# Nanobody variants against a bacterial class II aldolase/adducin domain protein

The target was a bacterial class II aldolase/adducin N-terminal domain-containing protein.

Target sequence: MLARQTQLRQDIVHVGHLLHQRHLVAATDGNISARLTDDRLLITPSGLNKGFLQESDILTVDLNGKVIQGEGRPSSEIQMHLTAYCQRPDIGAVVHAHPPLATACSIAGVSLESGVLPEVIITLGAIPTAPYATPGTAAVSQSIQELIRYYDAIILAQHGGLTVGRNLTEAYNRMEKLEHAALIMVTARQLGRLQPLPAAEVEKLTRLGIEHGCRPPEARNLLK

Starting nanobody, numbered sequentially along its chain: QVQLQESGGGLVQPGGSLRLSCAASGFTFSSSIMYWVRQAPEKGLEWVSTISVPGSLKYYKDSVKGRFTVSRDNAKNTLYLQMNSLKPEDAAQYYCAKPNAEIGRYSYDLDETLYRGQGTQVTVSS

Predicted structure:
């Protein structure tokens, strides 16, 4: 237990540093959590720059969001994390960040759901956009509650992104992929029109993602 | 030791109702997210419903929304599933379940991520 908690705290700190280095968060934005036990989470505090986190900054909370161990307040967006863990027993980690290009796409009405990127289809299926909800309120949890059952990467309209994973590395890598897909999409639109893949190829790529263990089996039933 | 004991299953006609109960012990029930899952013969384990720790947030598989209601009584360590307007496709072994973090590894396989009881059989016949 102690070694597992230490490793998870180190992993959360590492993800925070990566988010900051990759410009996926600004100032005190973003929040990261991981499952510690069946009734405990580790989560970043509110009000700290994620690029400067230390292991001692990470809080232990119960599944009501009450702080069990540590000094400070949990992220103001903890309810979004709790909703993800509630809906997804298969995940061990949640990452919320403010990827600039993905967020810009949502402001401009540019969807990342179209089937233009084989790697995205294989590893994520699609990247849906949840409808706008006031950040830091219960409305964010409501906006994601249906999508989080079927997707591992979600754009929060005019707000940011949410990714989940079986572990912290997987959740973080999906945040990188979400923003990278947005970069490719923005660049492609600047160059001209988009050409989606044929439906048959999208189906083939979806099957490959499931066969390679990149996506849960239920993900293939969501959007067509 | 974690124990989950389901009860209340049985034989019912289409359109009928059943109320399932799950008595929990060996863990702090009031601190745990709880699930109902089910398994039809020769099929995989299927998620049915989730209820949050305080019991205020309830989630359902689309095919059971409006017909099933999950609830919990934290004082009695008991989870419930009220099943109305039952259909033949609802026939299955029903399990209550909780997260199983003892393995320290999460997976898309619900049998690896959830601890469940022995279940109670629901049969729907015309």
């Amino acid at each position: 237990m102690l070694a597992r908690q230490t490793q998870l705290r180190q992993d959360i700190v590492h993800v925070g540093h990566l988010l900051h280095q990759r410009h996926l968060v600004a100032a005190t934005d973003g929040n990261i959590s991981a499952r510690l036990t069946d009734d405990r989470l580790l989560i970043t505090p509110s009000g700290l720059n994620k690029g400067f986190l230390q292991e001692s900054d990470i809080l232990t909370v119960d599944l009501n969001g009450k702080v069990i161990q540590g000094e400070g307040r949990p992220s103001s967006e903890i309810q979004m994390h709790l909703t993800a863990y509630c809906q997804r027993p298969d995940i061990g980690a949640v990452v919320h960040a403010h990827p600039p290009l993905a967020t810009a796409c949502s402001i401009a009405g540019v969807s990342l759901e179209s089937g233009v990127l084989p790697e995205v289809i294989i590893t994520l299926g699609a990247i849906p956009t949840a409808p706008y909800a006031t950040p830091g309120t219960a409305a964010v949890s409501q906006s994601i509650q249906e999508l989080i059952r079927y997707y591992d990467a979600i754009i929060l309209a005019q707000h940011g992104g949410l990714t989940v994973g079986r572990n912290l590395t997987e959740a973080y890598n999906r945040m990188e992929k979400l923003e990278h897909a947005a970069l490719i999409m923005v660049t492609a639109r600047q160059l001209g029109r988009l050409q989606p893949l044929p439906a048959a190829e999208v189906e083939k790529l979806t099957r490959l993602g499931i066969e390679h263990g990149c996506r849960p089996p239920e993900a293939r039933n969501l959007l067509k | 030791q974690v124990q989950l004991q389901e009860s209340g299953g049985g034989l019912v006609q289409p359109g009928g109702s059943l109320r399932l109960s799950c008595a929990a012990s060996g863990f702090t029930f009031s601190s745990s997210i709880m699930y109902w899952v089910r398994q039809a013969p020769e099929k995989g384990l299927e998620w049915v419903s989730t209820i949050s720790v305080p019991g205020s947030l309830k989630y359902y598989k689309d095919s059971v929304k409006g017909r099933f209601t999950v609830s919990r009584d934290n004082a009695k360590n008991t989870l419930y599933l009220q099943m109305n307007s039952l259909k033949p496709e609802d026939a299955a072994q029903y399990y209550c379940a909780k997260p199983n973090a003892e393995i320290g590894r999460y997976s898309y396989d619900l049998d690896e991520t959830l601890y469940r009881g022995q279940g109670t059989q629901v049969t729907v016949s015309s």

All structures and effects on binding described here were predicted by computation, and none was measured.

## 1. Y35N

The binder's Tyr35, in CDR1, hydrogen-bonded to the backbone of target Tyr85 and Cys86 and rested against Pro89. Its replacement by asparagine was predicted to be harmful, and the starting sequence remained the working design. The mutant could not be placed reliably on the target. Asparagine can form hydrogen bonds, but it was probably too short to reach the same backbone.

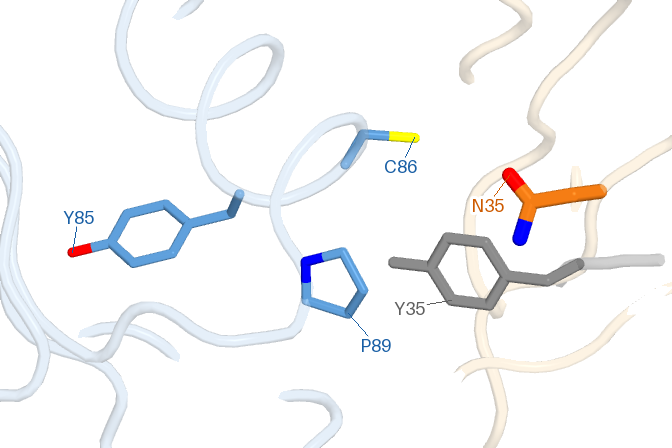
Y35N beside target Tyr85, Cys86 and Pro89, with the old side chain gray, the new one orange and target residues blue. The close-ups each come from a single predicted structure, whose polar contacts are dashed; the description keeps to bonds found in a majority of the models.

## 2. Y59M

Methionine replaced Tyr59, a CDR2 residue that lay against target Cys86, Gln87 and Gln145. The modelled interaction became much weaker, so tyrosine stayed. No dependable binding geometry emerged, but a flexible chain may be a poor substitute for a flat, rigid ring on this surface.

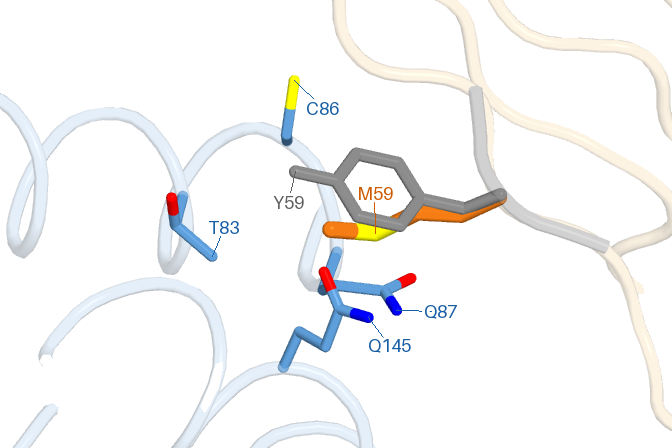
Y59M with target Thr83, Cys86, Gln87 and Gln145.

## 3. V53H/P54N

This mutant changed neighbouring CDR2 residues: Val53, which touched target Leu63 and Asn64, and Pro54, which only grazed Asn64. It was expected to be a weaker binder and was set aside. Its position on the target was uncertain. Histidine may have suited the leucine less well than valine did, or losing proline may have loosened the loop; the effects could not be separated.

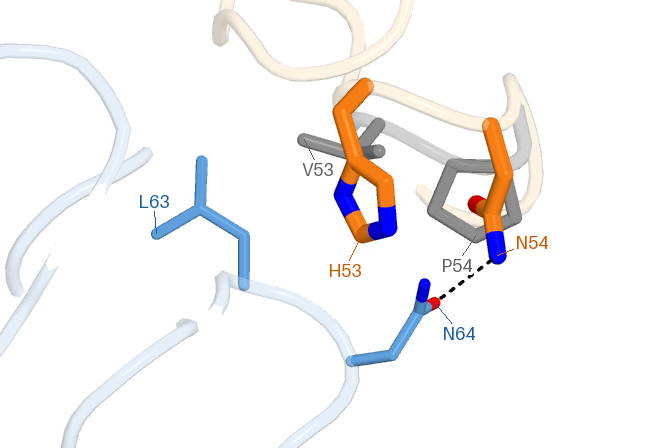
V53H/P54N with target Leu63 and Asn64.

## 4. S32H

Ser32 in CDR1 had no consistent contact with the target. Exchanging it for histidine gave a large predicted gain, and this mutant became the working design.

His32 lay against target Asp38 and Asp39, and the binder's Ser31 now hydrogen-bonded to Asp39. The larger polar side chain probably bridged a gap to this acidic loop. That apparently outweighed the loss of a backbone hydrogen bond from binder Tyr60 and a salt bridge from binder Asp62, both to target Arg149.

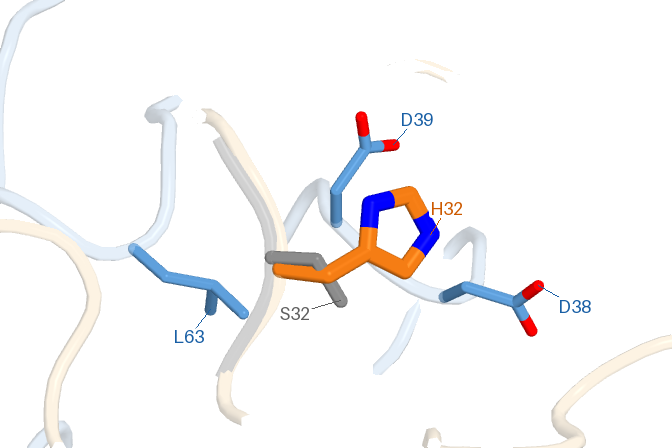
S32H with target Asp38, Asp39 and Leu63.

## 5. P99V/E102Y

In CDR3, valine replaced Pro99, which brushed target Arg35 and Asp38, and tyrosine replaced Glu102, which lightly touched target Arg4 and Asp38. The pair was predicted to be helpful, and both were carried forward.

Val99 met target Arg35 and Pro89, whereas Tyr102 found no lasting partner. Binder His32 gained a hydrogen bond to target Asp38 as binder Ala101 lost one, and the salt bridge to target Arg149 returned. Better nonpolar packing or less negative charge near Asp38 could explain the result, but neither replacement was tried alone.

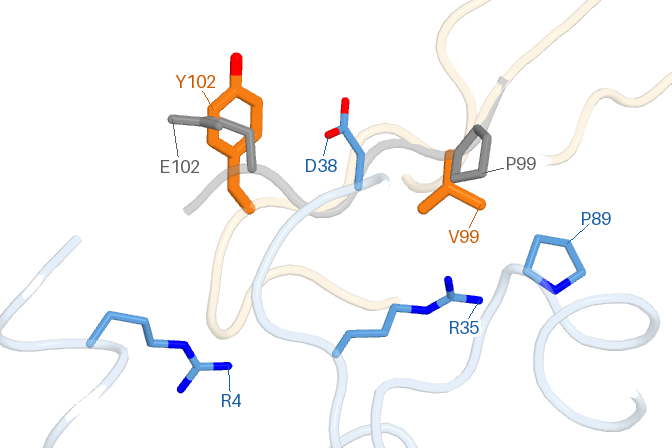
P99V/E102Y with target Arg4, Arg35, Asp38 and Pro89.

## 6. E112L

Glu112, a CDR3 residue with no stable partner on the target, became leucine. The modelled interaction got stronger, and Leu112 joined the working design.

The binder shifted, with leucine settling against target Arg35, Asp90 and Ile91. Binder Asp109 gained a hydrogen bond to target Asn167, while binder Tyr106 left target Arg35 and Ile91, and the salt bridge to target Arg149 was lost again. Leucine probably covered nonpolar surface where glutamate would have been repelled by Asp90.

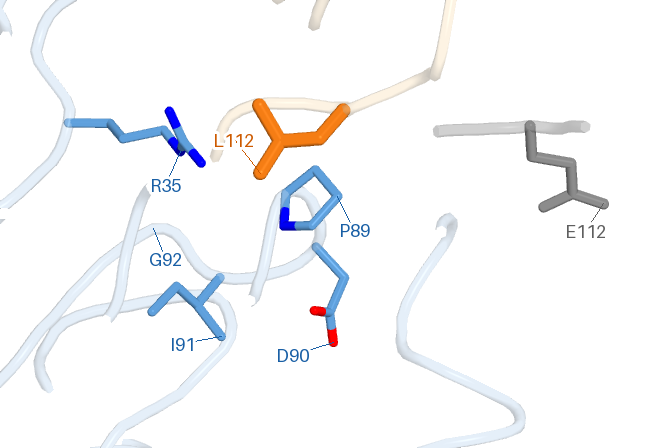
E112L with target Arg35, Asp90 and Ile91, the old binder superimposed on the new pose.

## 7. T50F

The small CDR2 residue Thr50 sat against target Cys86. With phenylalanine there, the mutant was expected to be a much weaker binder, and threonine was retained. The complex could not be modelled with confidence. Most likely the ring had too little room, since binder Ile33, Tyr35 and Tyr59 already gathered around the same cysteine.

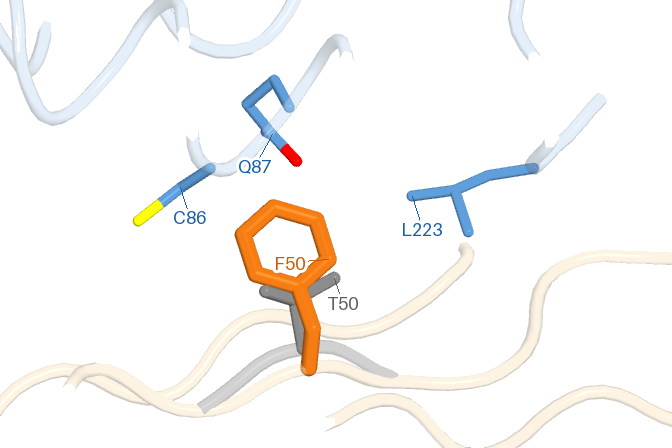
T50F overlaid on the earlier design's pose, with target Cys86, Gln87 and Leu223.

## 8. Y59F

This replacement removed only the hydroxyl from binder Tyr59, next to target Cys86, Gln87 and Gline-chain neighbour Gln145. It was predicted to be harmless but offered no clear advantage, so the working design kept tyrosine. Phe59 touched the same residues. Taken with Y59M, this suggested that the aromatic ring mattered and the hydroxyl was dispensable.

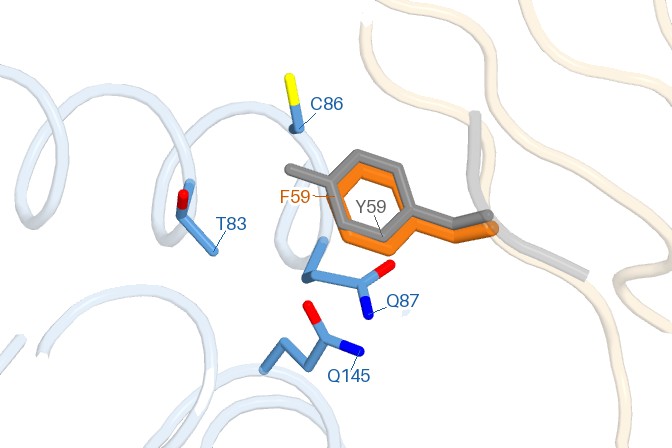
Y59F with target Thr83, Cys86, Gln87 and Gln145.

## 9. L112M

Methionine took the place of Leu112, which contacted target Arg35, Asp90 and Ile91 from CDR3. The modelled interaction was essentially unchanged, and leucine stayed. Met112 still reached Arg35 and Ile91, though not Asp90, so this site seemed to accept similarly sized hydrophobic side chains of different shapes.

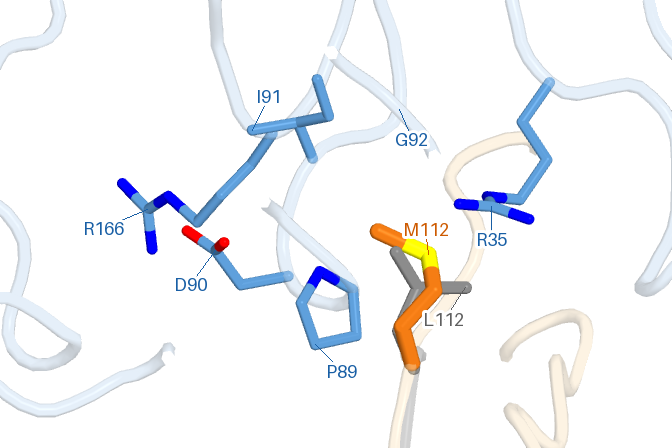
L112M with target Arg35, Asp90, Ile91 and nearby residues.

## 10. Y108W/L112E

In the working design, CDR3's Tyr108 lay along the target helix bearing Ala3, Arg4 and Gln7, and its backbone hydrogen-bonded to Arg4. It became tryptophan, while Leu112, beside target Arg35, Asp90 and Ile91, reverted to glutamate. The result was a predicted loss, and neither replacement was kept.

The binder moved, taking Trp108 to target Arg166 and the stretch from Gly213 to Pro216. Glu112 held no steady contact, and binder Asp109 parted from target Asn167. Given the sixth mutant, losing leucine probably contributed; tryptophan's share remained unclear.

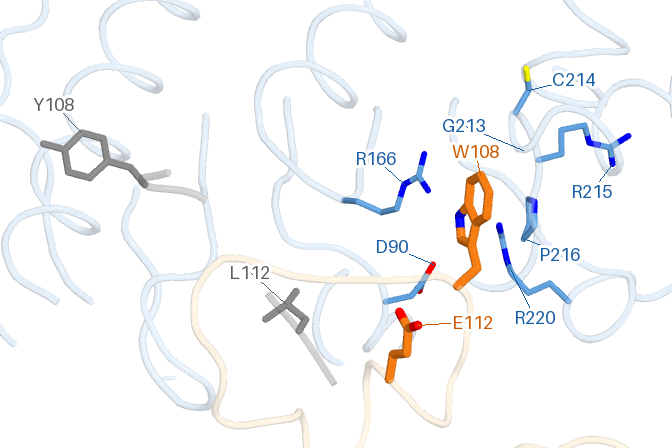
Y108W/L112E with target Asp90, Arg166 and Gly213 to Pro216, the old binder superimposed on the new pose.

## 11. Y35R/L114F

Arginine replaced CDR1's Tyr35, which bonded to the backbone of target Tyr85 and Cys86 and touched Pro89 and Leu223. Phenylalanine replaced CDR3's Leu114, which adjoined target Pro89 and Leu222. Together they were predicted to be very harmful and were dropped.

No trustworthy arrangement of the complex was found. As with asparagine, losing the tyrosine's fit may have been costly, and arginine also brought charge into largely nonpolar surroundings. Crowding by Phe114 was another possible cause.

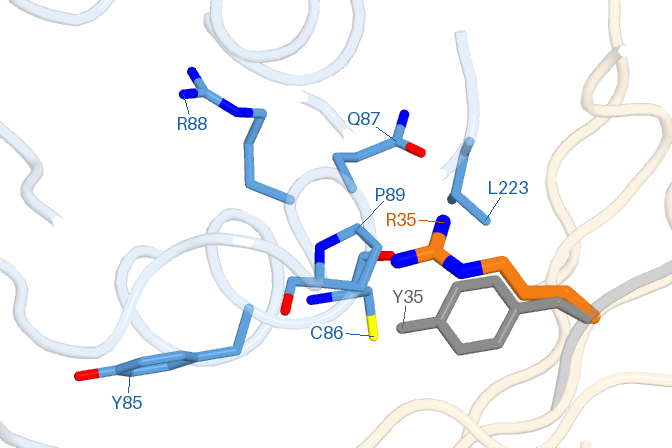
Y35R overlaid on the earlier design's pose, with target Tyr85 to Pro89 and Leu223.

## 12. Y108H

Here binder Tyr108, against target Ala3, Arg4 and Gln7, was changed alone to histidine. The modelled interaction weakened, leaving the working design as it was.

In a shifted complex, His108 hydrogen-bonded to target Asp90 and touched Arg215. Binder Tyr106 returned to target Arg35 and Ile91, but binder Asp109 lost target Asn167. Both mutants at position 108 left the helix, suggesting that tyrosine helped hold CDR3 in its more favorable arrangement.

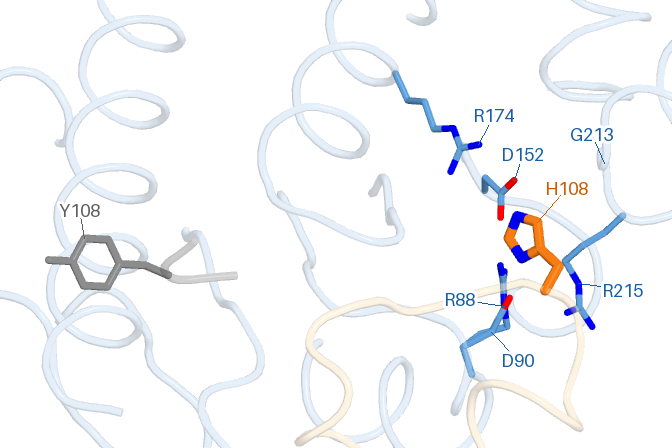
Y108H with target Asp90, Arg174 and Arg215, the old binder superimposed on the new pose.

## 13. V99W/D109T

Within CDR3, Val99, which touched target Pro89, became tryptophan, and Asp109, which hydrogen-bonded to target Asn167, became threonine. A large predicted loss followed, and both were discarded. The mutant's placement was too uncertain to assign contacts. Tryptophan may have been too bulky beside Pro89, threonine may have broken the bond to Asn167, or both.

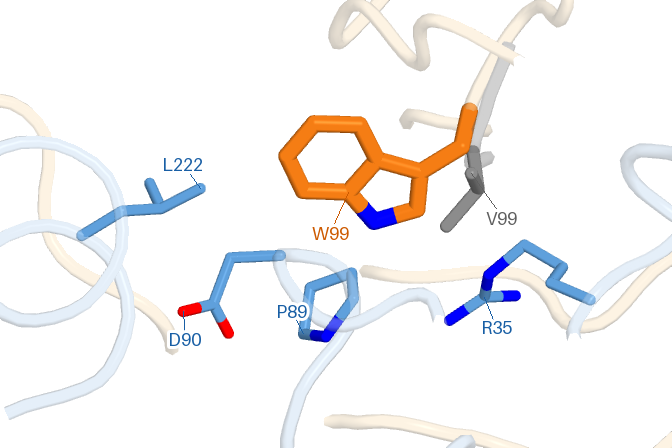
V99W with target Arg35, Pro89, Asp90 and Leu222.

## 14. A101L

Ala101 in CDR3 rested against target Asp38. The leucine mutant was expected to be a weaker binder, so alanine remained. Yet Leu101 touched target Arg35, Thr37 and Asp38, and its backbone hydrogen-bonded to Asp38. Binder Asp109 did lose its packing against target Asn167, but the contacts did not clearly explain the result.

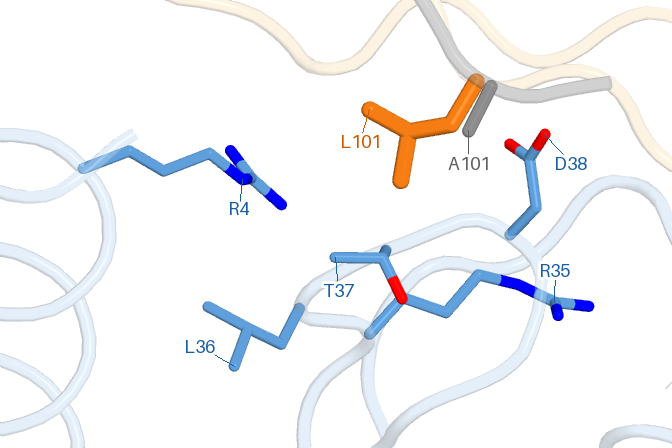
A101L with target Arg4 and Arg35 to Asp38.

## 15. A101H

The same binder alanine, beside target Asp38, was replaced by histidine. This was predicted to be strongly harmful and was not adopted.

His101 formed hydrogen bonds with target Arg35, Asp38 and the backbone of Pro89, so the contacts again failed to account for the outcome. Since nonpolar and polar replacements both fared worse than alanine, size was a plausible cause: accommodating a larger residue may have strained the loop.

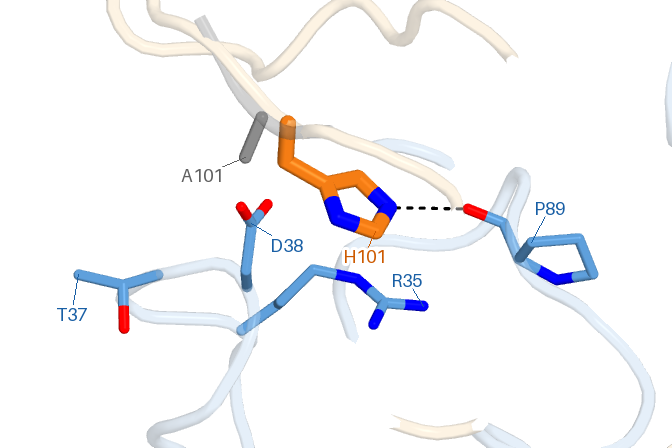
A101H with target Arg35, Thr37, Asp38 and Pro89.

## The final design and what the predictions favor

The best design overall was the sixth mutant, carrying S32H/P99V/E102Y/E112L. It was expected to be a much stronger binder than the start, and its interface was predicted with confidence.

Final sequence: QVQLQESGGGLVQPGGSLRLSCAASGFTFSSHIMYWVRQAPEKGLEWVSTISVPGSLKYYKDSVKGRFTVSRDNAKNTLYLQMNSLKPEDAAQYYCAKVNAYIGRYSYDLDLTLYRGQGTQVTVSS

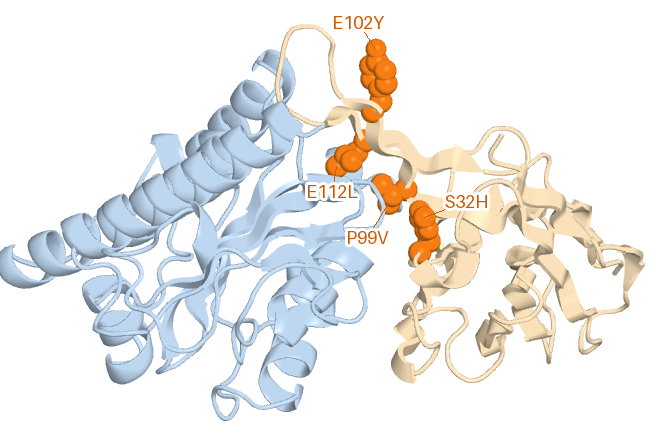
The whole final complex, with the target pale blue, the binder pale orange and side chains that differ from the start as orange spheres.

Around target Cys86 and Pro89, the predictions favor a binder with tyrosine at 35 to reach the backbone, an aromatic ring at 59 and a small residue such as threonine at 50. At the target's acidic Asp38 and Asp39, they favor histidine at binder position 32, with alanine kept at 101.

Beside target Arg35 and Ile91, they favor leucine or methionine over glutamate at binder position 112. Tyrosine is preferred at binder position 108, against the target's Arg4 helix. Binder Val99, Tyr102, Asp109, Leu114, Val53 and Pro54 are reasonable to retain, although they were only examined in paired replacements.

The predictions argue against removing the rings at 35 and 59 or adding bulk at 50 and 101, even when a larger side chain appears to make more contacts.